The target is a GIY-YIG nuclease family protein.

Target sequence: MKGSYILVVFIQKNITVIIGALGTINFKKGLYFYIGSAMGNSGAATLINRVKRHTSPLENKKIHWHIDYLLNDKNSCICCLYLIPSLQNLECSVANELLNISDGYINKFGSSDCYCISHLLYFKDFKHLNKLFQ

Starting binder: MKKKKKDDDDDEIEDLAELLQFVLELGKEYAKEMKKNKKKGDKPKFFTASIFYDGKKVFEVDTKNFNDKKEVKEAEAYLKKLEEKENQ

Folding the sequences together gives this model.
């Protein structure tokens, strides 16, 4: 199954994390919406297997993507998951829509192959979760 | 009609059923972990997973209100309605 997804990562206090080639990044306490896609027909690139990998315990996976560095920090956790099965890759369009209503973003996070400014968008609190997808 | 050809709609329903099962199992896992880890006060005490299809939320689990029998019944009812629409 192909599709796009959003991981909502809660960061419980201000932290500083090295994010691969992006270098050292400061993260404020709050919610971070990570947008990704899984456009494979089988194996690790399917929607279910990709999300299963992201939600798996840290000791069961090797660091590969920018998001892996963030999820490696003990002060981060996934608190919400949005699954969007689609034959069309919606990663960039979803990221642009969220950017317009976000409180901030992490420049070039997860977007090296895309024209988007960022695929990691910051929201101060949970108020946006109840309104975002109604 | 006696002869039914397999088409993309049949594969789509099977794929969505698999996704619903995944979300149910994930919700069950997170609900168990929340009960075990409730003394960790700084983390959120909830987990929500939602499926969006055709721009609409079609299914959601929330670990605060997770009931395995209820969630399974809701998932099965949705799949049955989807199959009924396909027969129009």
């Amino acid at each position: 199954m192909k599709g796009s997804y959003i991981l909502v990562v809660f960061i419980q206090k201000n932290i500083t994390v090295i994010i691969g080639a992006l270098g050292t990044i400061n993260f404020k306490k709050g919610l971070y919406f990570y947008i990704g896609s899984a456009m494979g027909n089988s194996g690790a690139a399917t929607l279910i297997n990709r999300v299963k990998r992201h939600t798996s315990p840290l000791e069961n996976k090797k660091i590969h993507w920018h998001i892996d560095y963030l999820l490696n920090d003990k002060n981060s956790c996934i608190c919400c998951l949005y699954l969007i099965p689609s034959l069309q890759n919606l990663e960039c369009s979803v990221a642009n829509e969220l950017l317009n209503i976000s409180d901030g973003y992490i420049n070039k996070f997860g977007s090296s192959d895309c024209y988007c400014i960022s695929h990691l968008l910051y929201f101060k609190d949970f108020k946006h979760l109840n309104k975002l997808f109604q | 009609m006696k002869k039914k050809k397999k088409d993309d709609d049949d594969d789509e329903i099977e794929d969505l059923a698999e996704l619903l099962q995944f979300v149910l199992e994930l919700g069950k896992e997170y609900a168990k972990e929340m009960k075990k880890n409730k003394k960790k006060g700084d983390k959120p005490k909830f987990f929500t997973a939602s499926i969006f299809y055709d721009g609409k939320k079609v299914f959601e689990v929330d670990t605060k209100n997770f009931n395995d029998k209820k969630e399974v019944k809701e998932a099965e009812a949705y799949l049955k309605k989807l199959e009924e629409k396909e027969n129009q």

All structures and binding changes described here are computational predictions, not experimental observations.

## Mutant 1

The binder first receives p.Leu19Lys + p.Lys43Trp. Its helical Leu19 rests against target Met1, Leu47, Ile48, Leu83 and Pro85, while loop residue Lys43 grazes target Gln12 and Lys74. The pair is predicted to be a heavy loser for binding. No reliable complex emerges, so new contacts cannot be assigned. Burying a charge in a hydrophobic patch is a plausible cause, although the tryptophan may contribute.

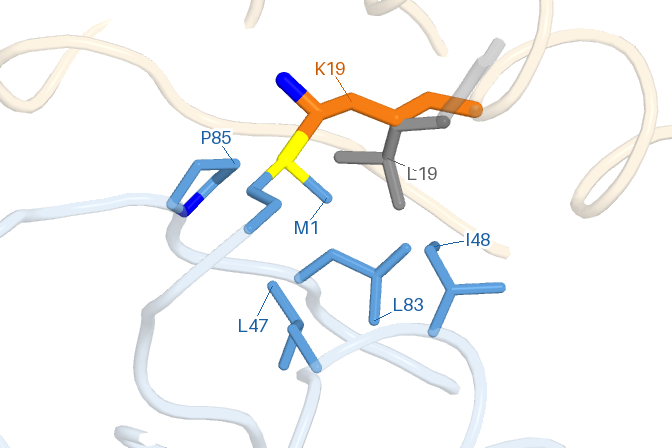
Close-up of p.Leu19Lys with target Met1, Leu47, Ile48, Leu83 and Pro85, showing the old side chain in gray, the new in orange and the target in blue. These views use one predicted model apiece and draw its polar contacts as dashes; the discussion ignores those that don't recur across predictions.

## Mutant 2

Consider p.Tyr30Lys + p.Ala49Ile. Helical Tyr30 skims target Thr55 and Ile78, and strand residue Ala49 touches target Leu81. Predicted affinity rises, and this mutant becomes the parent. Lys30 only brushes Thr55, whereas Ile49 reaches both Leu81 and Leu83. The larger aliphatic group probably fills space beside these leucines, though neither substitution is tested alone.

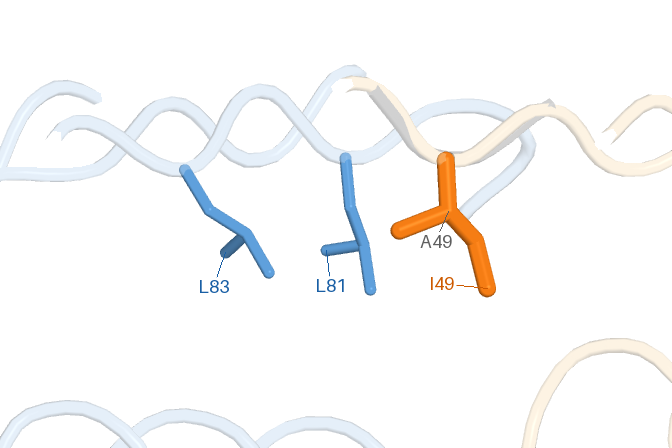
Close-up of p.Ala49Ile with target Leu81 and Leu83.

## Mutant 3

In p.Ile51Val + p.Phe52Tyr, both sites lie on the binder's strand. Ile51 contacts target Pro85; Phe52 lies against target Tyr82 and Phe133 and forms a backbone hydrogen bond with target Leu83. Once the substitutions are made, the modelled interaction is essentially preserved, and the parent stays. Val51 meets Leu83 and Pro85, and Tyr52 keeps the phenylalanine's contacts, as befits conservative exchanges.

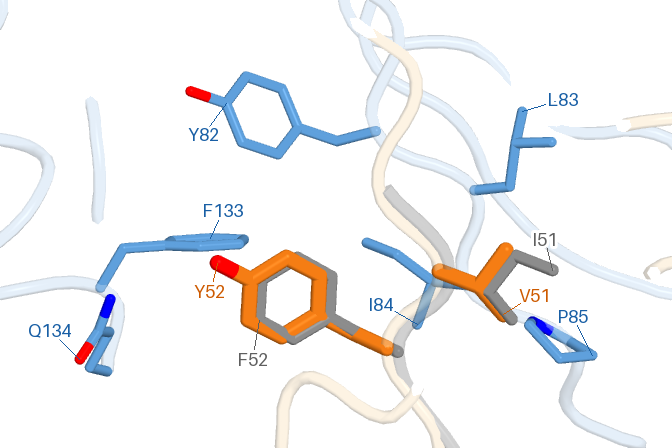
Close-up of p.Ile51Val + p.Phe52Tyr with target Tyr82, Leu83, Pro85 and Phe133.

## Mutant 4

Next comes p.Leu19Lys + p.Tyr53His. Leu19 sits among target Met1, Leu47, Ile48 and Pro85, and strand residue Tyr53 lightly touches Pro85. If the binder undergoes these changes, the complex is expected to form far less readily. The pose shifts and Lys19 has no stable target partner, while His53 still grazes Pro85. Both mutants carrying Lys19 fare badly, suggesting that this patch needs a nonpolar residue.

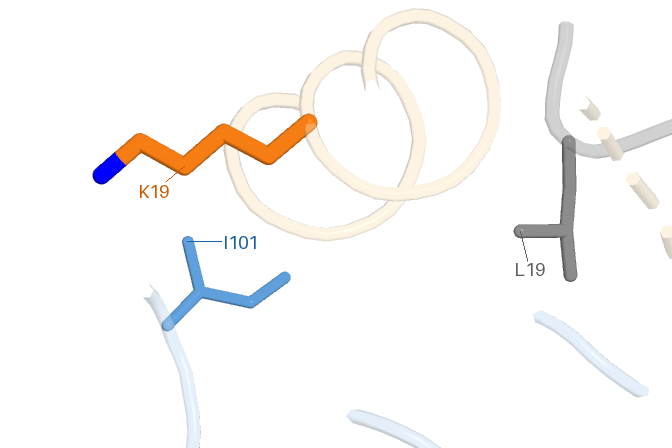
Close-up of p.Leu19Lys with target Ile101, the old binder superimposed on the new pose.

## Mutant 5

The pair p.Val23Leu + p.Asp42Glu alters helical Val23, which skims target Leu83, and loop residue Asp42, which forms a salt bridge with target Lys29. Our calculations indicate that it strongly disfavors complex formation. No trustworthy binding mode is found. Each side chain grows by a carbon, which might crowd the helix or misplace the salt bridge, but the cause is unresolved.

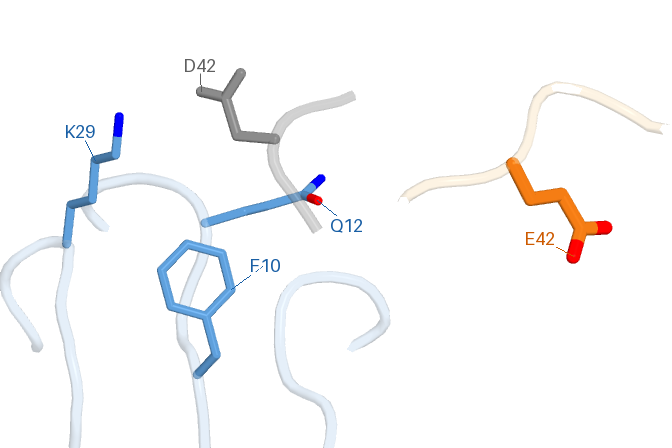
Close-up of p.Asp42Glu with target Phe10, Gln12 and Lys29, the mutant superimposed on the parent's pose.

## Mutant 6

Both sites in p.Asp15Asn + p.Leu26Ser are helical: Asp15 touches target Met1, and Leu26 brushes target Thr55 and Leu81. With this pair, the binder's predicted grip is about the same, and the parent is retained. Asn15 keeps Met1, Ser26 has no lasting target contact, and binder Phe22 gains target Leu83. Neither the charge at 15 nor the bulk at 26 appears essential.

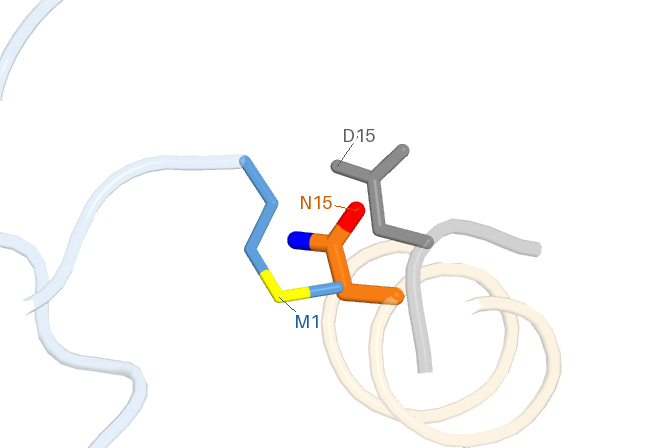
Close-up of p.Asp15Asn with target Met1.

## Mutant 7

In p.Asp15Ala + p.Lys43Asp, the outgoing Asp15 contacts target Met1, and Lys43 grazes target Phe10, Gln12 and Cys77. The model rates the pair neutral for binding, so it is not kept. Ala15 still meets Met1, and Asp43 skims Phe10 and Gln12. Tolerance of a charge reversal suggests that position 43 is peripheral.

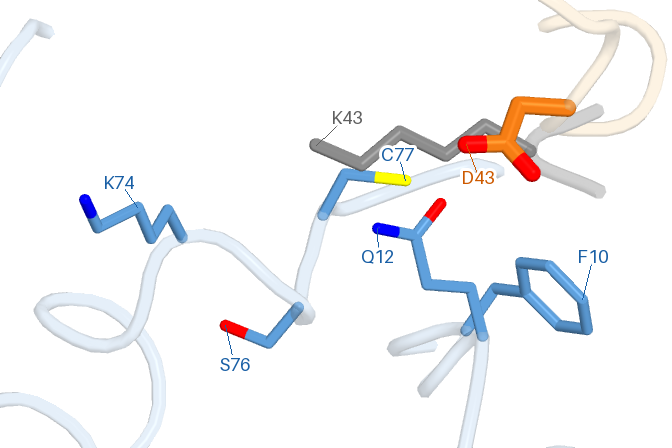
Close-up of p.Lys43Asp with target Phe10, Gln12 and Cys77.

## Mutant 8

Consider p.Lys43Pro + p.Pro44Lys, which swaps loop neighbors. Lys43 lightly touches target Phe10, Gln12 and Cys77, while Pro44 rests on target Phe10 and Cys79. Computed affinity is neither raised nor lowered appreciably, leaving the parent in place. Pro43 disengages, but Lys44 lies along Phe10 and Gln12 and hydrogen-bonds to the latter. Elsewhere, binder Lys30 bonds to the backbone of target Thr55, and binder Leu19 loses target Leu47. These gains and losses may cancel.

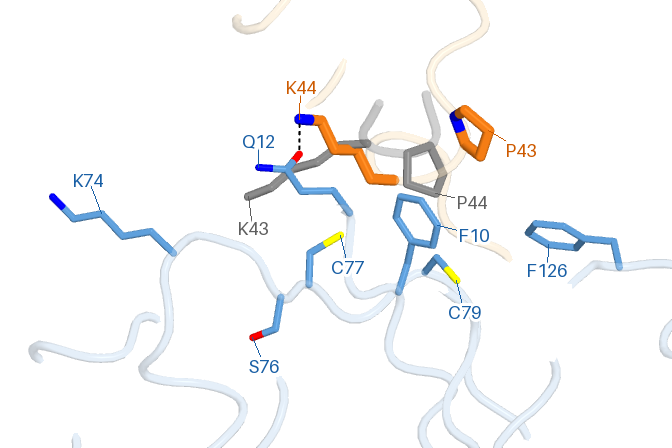
Close-up of p.Lys43Pro + p.Pro44Lys with target Phe10, Gln12, Cys77 and Cys79.

## Mutant 9

The pair p.Leu26Val + p.Thr48Leu replaces Leu26, marginally in contact with target Thr55 and Leu81, and strand residue Thr48, whose backbone hydrogen-bonds to target Cys79 and Leu81. Once it is introduced, the predicted interaction remains much like that of the parent, which stays. Leu48 preserves the strand pairing and adds target Cys80, while Val26 loses touch. Target Leu83 gains binder Phe22 but loses binder Ile49, so packing seems redistributed rather than improved.

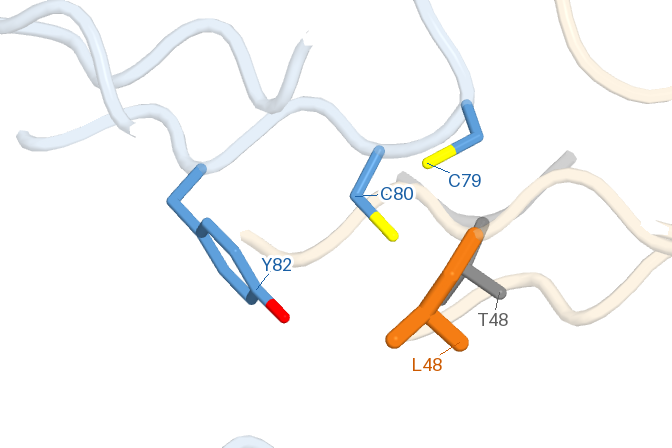
Close-up of p.Thr48Leu with target Cys79, Cys80 and Tyr82.

## Mutant 10

In p.Asp15Tyr + p.Pro44Leu, Asp15 starts against target Met1, and Pro44 against target Phe10 and Cys79. The resulting complex is expected to form about as readily, and the parent is unchanged. Tyr15 retains Met1, Leu44 adds target Cys77 to the proline's contacts, and binder Lys30 bonds to the backbone of target Thr55. Extra hydrophobic bulk apparently earns little at these sites.

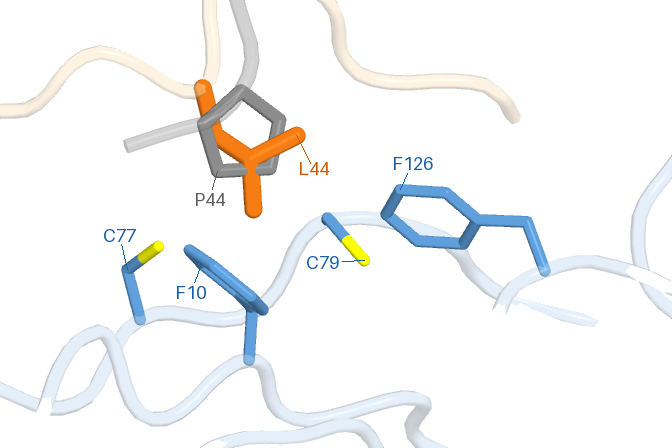
Close-up of p.Pro44Leu with target Phe10, Cys77 and Cys79.

## Mutant 11

The strand now receives p.Thr48Ile + p.Phe52Tyr. The backbone of Thr48 pairs with target Cys79 and Leu81; that of Phe52 pairs with target Leu83, its ring lying against target Tyr82 and Phe133. Our calculations indicate that the substitutions favor complex formation, and this mutant becomes the parent. All these contacts persist, and Ile48 adds target Cys80. Leu48 reached Cys80 without a net gain, so isoleucine's β-branched, strand-favoring shape may matter. Tyr52 appeared earlier in a neutral pair, but a contribution from it cannot be excluded.

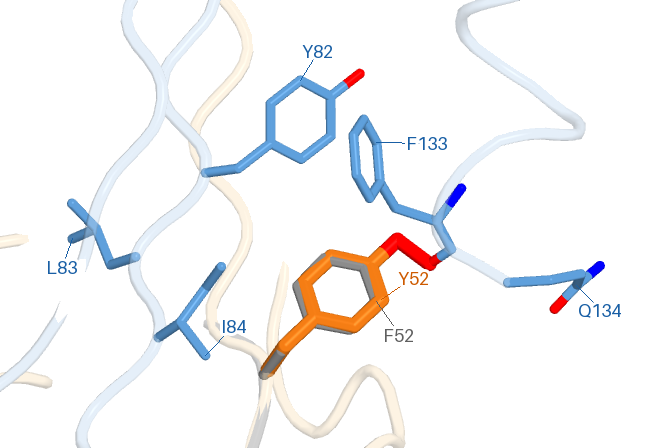
Close-up of p.Phe52Tyr with target Tyr82, Leu83 and Phe133.

## Mutant 12

In p.Phe47Leu + p.Ser50Arg, loop residue Phe47 initially covers target Ile78, Cys79 and Leu81, and strand residue Ser50 makes backbone bonds to target Leu81 and Leu83. With these changes, the modelled grip is about the same, and the parent stands. Both positions keep their contacts, and Leu47 adds target Cys80. Arg50 lies against target Tyr82 and hydrogen-bonds to it, to Asn130 and to the Leu129 backbone. The binder's helix also engages target Thr55, but binder Pro44 loses target Phe10 and Cys79, and binder Phe46 loses target Phe126, perhaps offsetting the gains.

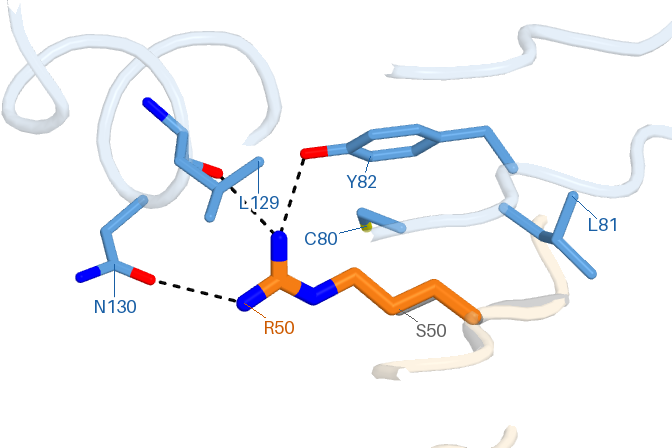
Close-up of p.Ser50Arg with target Tyr82, Leu129 and Asn130.

## Mutant 13

The pair p.Phe22Asp + p.Phe47Leu removes helical Phe22 from target Ile48, Val51 and Lys52, and Phe47 from target Ile78, Cys79 and Leu81. It is a predicted loser for binding. Leu47 behaves as before, but Asp22 retains only target Ile48, which binder Glu18 and Leu19 no longer reach. Since Leu47 was tolerated in another pairing, the likelier cause is a small carboxylate replacing a ring on a largely nonpolar helix face.

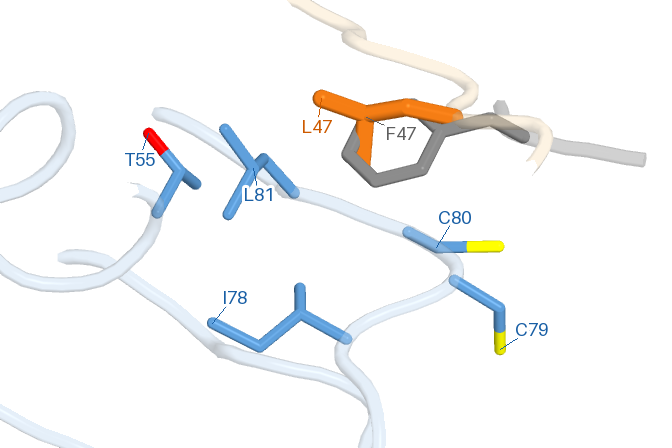
Close-up of p.Phe47Leu with target Ile78, Cys79, Cys80 and Leu81.

## Mutant 14

Consider p.Leu19Gln + p.Phe22Tyr. Leu19 contacts target Met1, Leu47, Ile48 and Pro85, and Phe22 contacts target Ile48, Val51 and Lys52. Predicted affinity falls sharply. Gln19 keeps only Ile48, and Tyr22 loses Val51 while hydrogen-bonding to target Thr55. Binder Glu18 and Ile49 also lose target Ile48 and Leu83, respectively. Even uncharged polar groups seem ill suited to this patch, although the two effects cannot be separated.

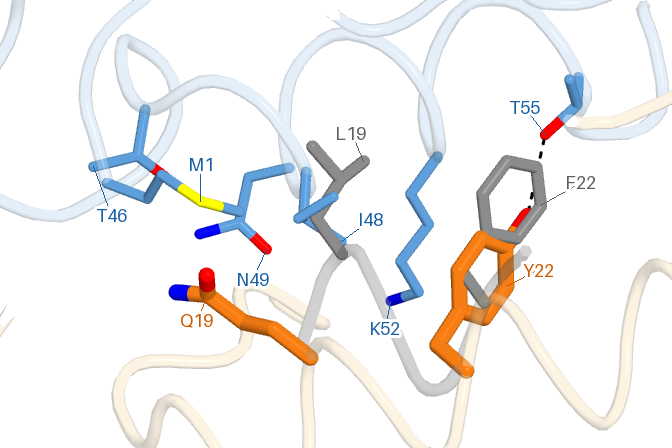
Close-up of p.Leu19Gln + p.Phe22Tyr with target Met1, Ile48, Lys52 and Thr55, the old binder superimposed on the new pose.

## Mutant 15

The pair p.Ile49Ala + p.Tyr52Phe restores two starting residues. Ile49 touches target Leu81 and Leu83; Tyr52 meets target Tyr82 and Phe133 and pairs with the Leu83 backbone. Once both are reverted, the computed interaction is undermined. Phe52 keeps the tyrosine's contacts, but Ala49 reaches only Leu81. Binder Leu19 picks up Leu83, while binder Phe47 and Tyr53 lose target Leu81 and Pro85, respectively. Looser packing around position 49 is the more probable explanation.

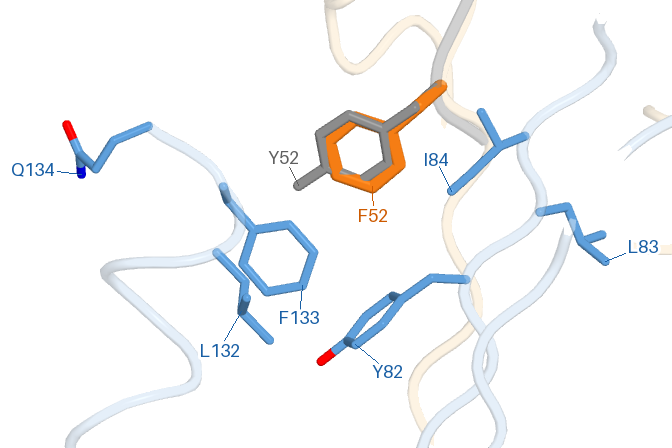
Close-up of p.Tyr52Phe with target Tyr82, Leu83 and Phe133.

## Mutant 16

In p.Phe22Tyr + p.Leu26Ile, Phe22 begins against target Ile48, Val51 and Lys52, and Leu26 skims target Thr55 and Leu81. If the binder undergoes both, its complex is predicted to form less readily. Tyr22 retains the ring's partners, and Ile26 disengages, as serine and valine did without penalty. The contacts therefore do not explain the decline; an awkwardly buried hydroxyl is one possibility.

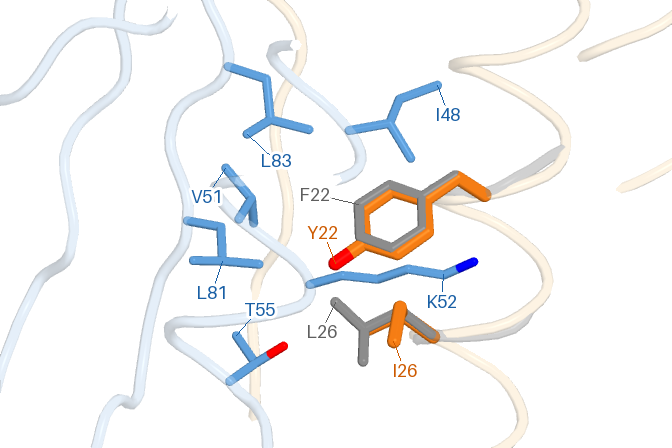
Close-up of p.Phe22Tyr + p.Leu26Ile with target Ile48, Val51, Lys52, Thr55 and Leu81.

## Mutant 17

The pair p.Phe46Pro + p.Tyr52Phe alters loop residue Phe46, which rests on target Phe126, and Tyr52, which adjoins target Tyr82 and Phe133 and bonds to the Leu83 backbone. Our calculations indicate a roughly neutral effect on complex formation, so the parent remains. Pro46 merely grazes target Cys79, and Phe52 loses Phe133. Binder Pro44 releases target Phe10 and Cys79, and Leu83 exchanges binder Ile49 for Leu19. Both the Phe46 ring and the Tyr52 hydroxyl appear dispensable.

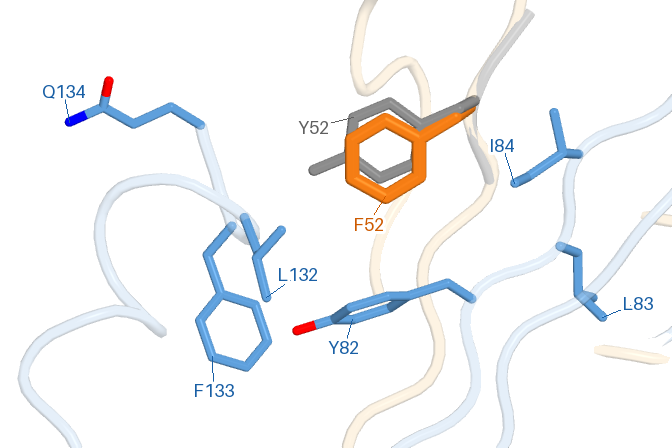
Close-up of p.Tyr52Phe with target Tyr82, Leu83 and Phe133.

## Mutant 18

In p.Pro44Glu + p.Tyr53Phe, the outgoing Pro44 contacts target Phe10 and Cys79, and Tyr53 contacts target Pro85. With these substitutions, the binder is predicted to grip less well. Phe53 stays on Pro85, but Glu44 finds no stable partner. A carboxylate may suit this nonpolar spot less than leucine or lysine's long aliphatic stem. However, Pro44 has lost these contacts without penalty before, so the missing hydroxyl at 53 may also matter.

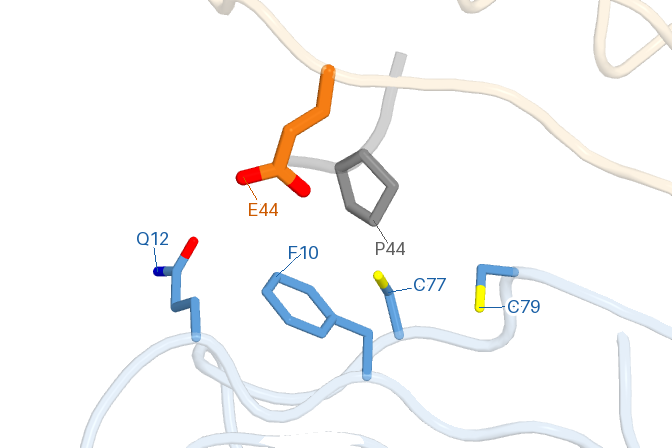
Close-up of p.Pro44Glu with target Phe10, Gln12, Cys77 and Cys79.

## Mutant 19

The pair p.Lys30Pro + p.Pro44Ile changes helical Lys30, which brushes target Thr55, and Pro44, which lies on target Phe10 and Cys79. The model makes it a heavy loser for binding. Neither new residue holds a target contact, binder Phe46 loses target Phe126, and target Leu83 again trades binder Ile49 for Leu19. Proline lacks the amide hydrogen needed within a helix and may distort this one, though Ile44 could share responsibility.

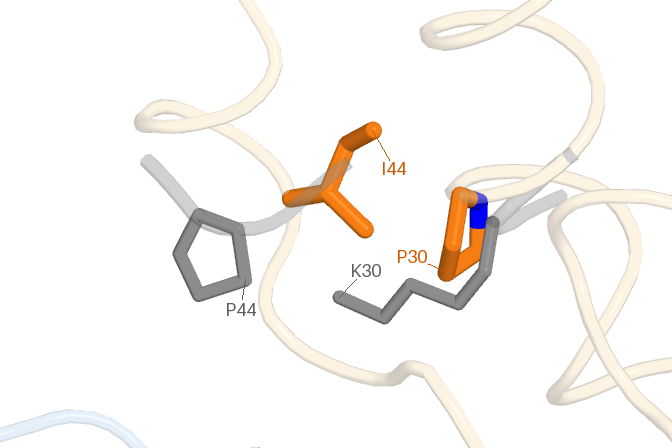
Close-up of p.Lys30Pro + p.Pro44Ile, the old binder superimposed on the new pose, with no target residue near enough to draw.

## The final design and the target's preferences

The best design is mutant 11, carrying p.Tyr30Lys + p.Thr48Ile + p.Ala49Ile + p.Phe52Tyr. It is predicted to bind far better than the starting binder, with a confidently modelled interface.

Final binder: MKKKKKDDDDDEIEDLAELLQFVLELGKEKAKEMKKNKKKGDKPKFFIISIYYDGKKVFEVDTKNFNDKKEVKEAEAYLKKLEEKENQ

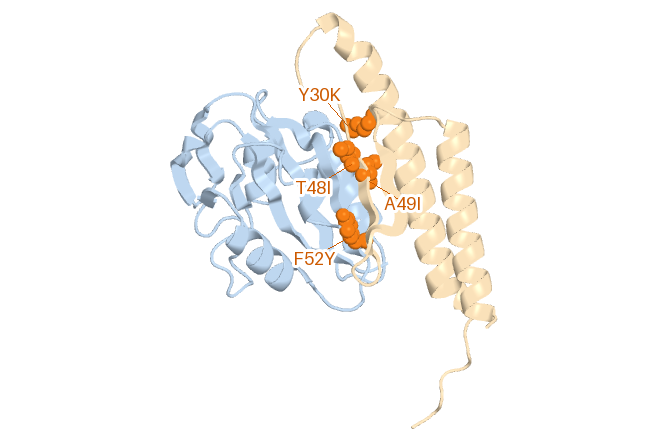
The whole final complex, with the target in pale blue, the binder in pale orange and side chains that differ from the start as orange spheres.

The predictions favor a binder that pairs a strand with the target's own and covers the adjacent hydrophobic surface with a helix. Binder positions 48, 50 and 52 supply backbone hydrogen bonds to target Cys79, Leu81 and Leu83. Isoleucine is favored at 48, beside Cys80, and at 49, against Leu81 and Leu83, although each arrived with a second substitution. Either phenylalanine or tyrosine serves at 52, next to target Tyr82, and a hydrophobic residue suits both 47 and 51.

On the binder's helix, the predictions favor leucine at 19, facing target Met1, Leu47, Ile48 and Pro85, and phenylalanine at 22, facing target Ile48, Val51 and Lys52. Positions 15, 26, 43 and 46 accept some quite different side chains, and added hydrogen bonds at the margins bring no evident gain. The changes to avoid are polar or charged groups at 19 and 22, even tyrosine at 22, and proline within the helix. With less certainty, the predictions also discourage glutamate or isoleucine at 44 and lengthening Val23 and Asp42 together.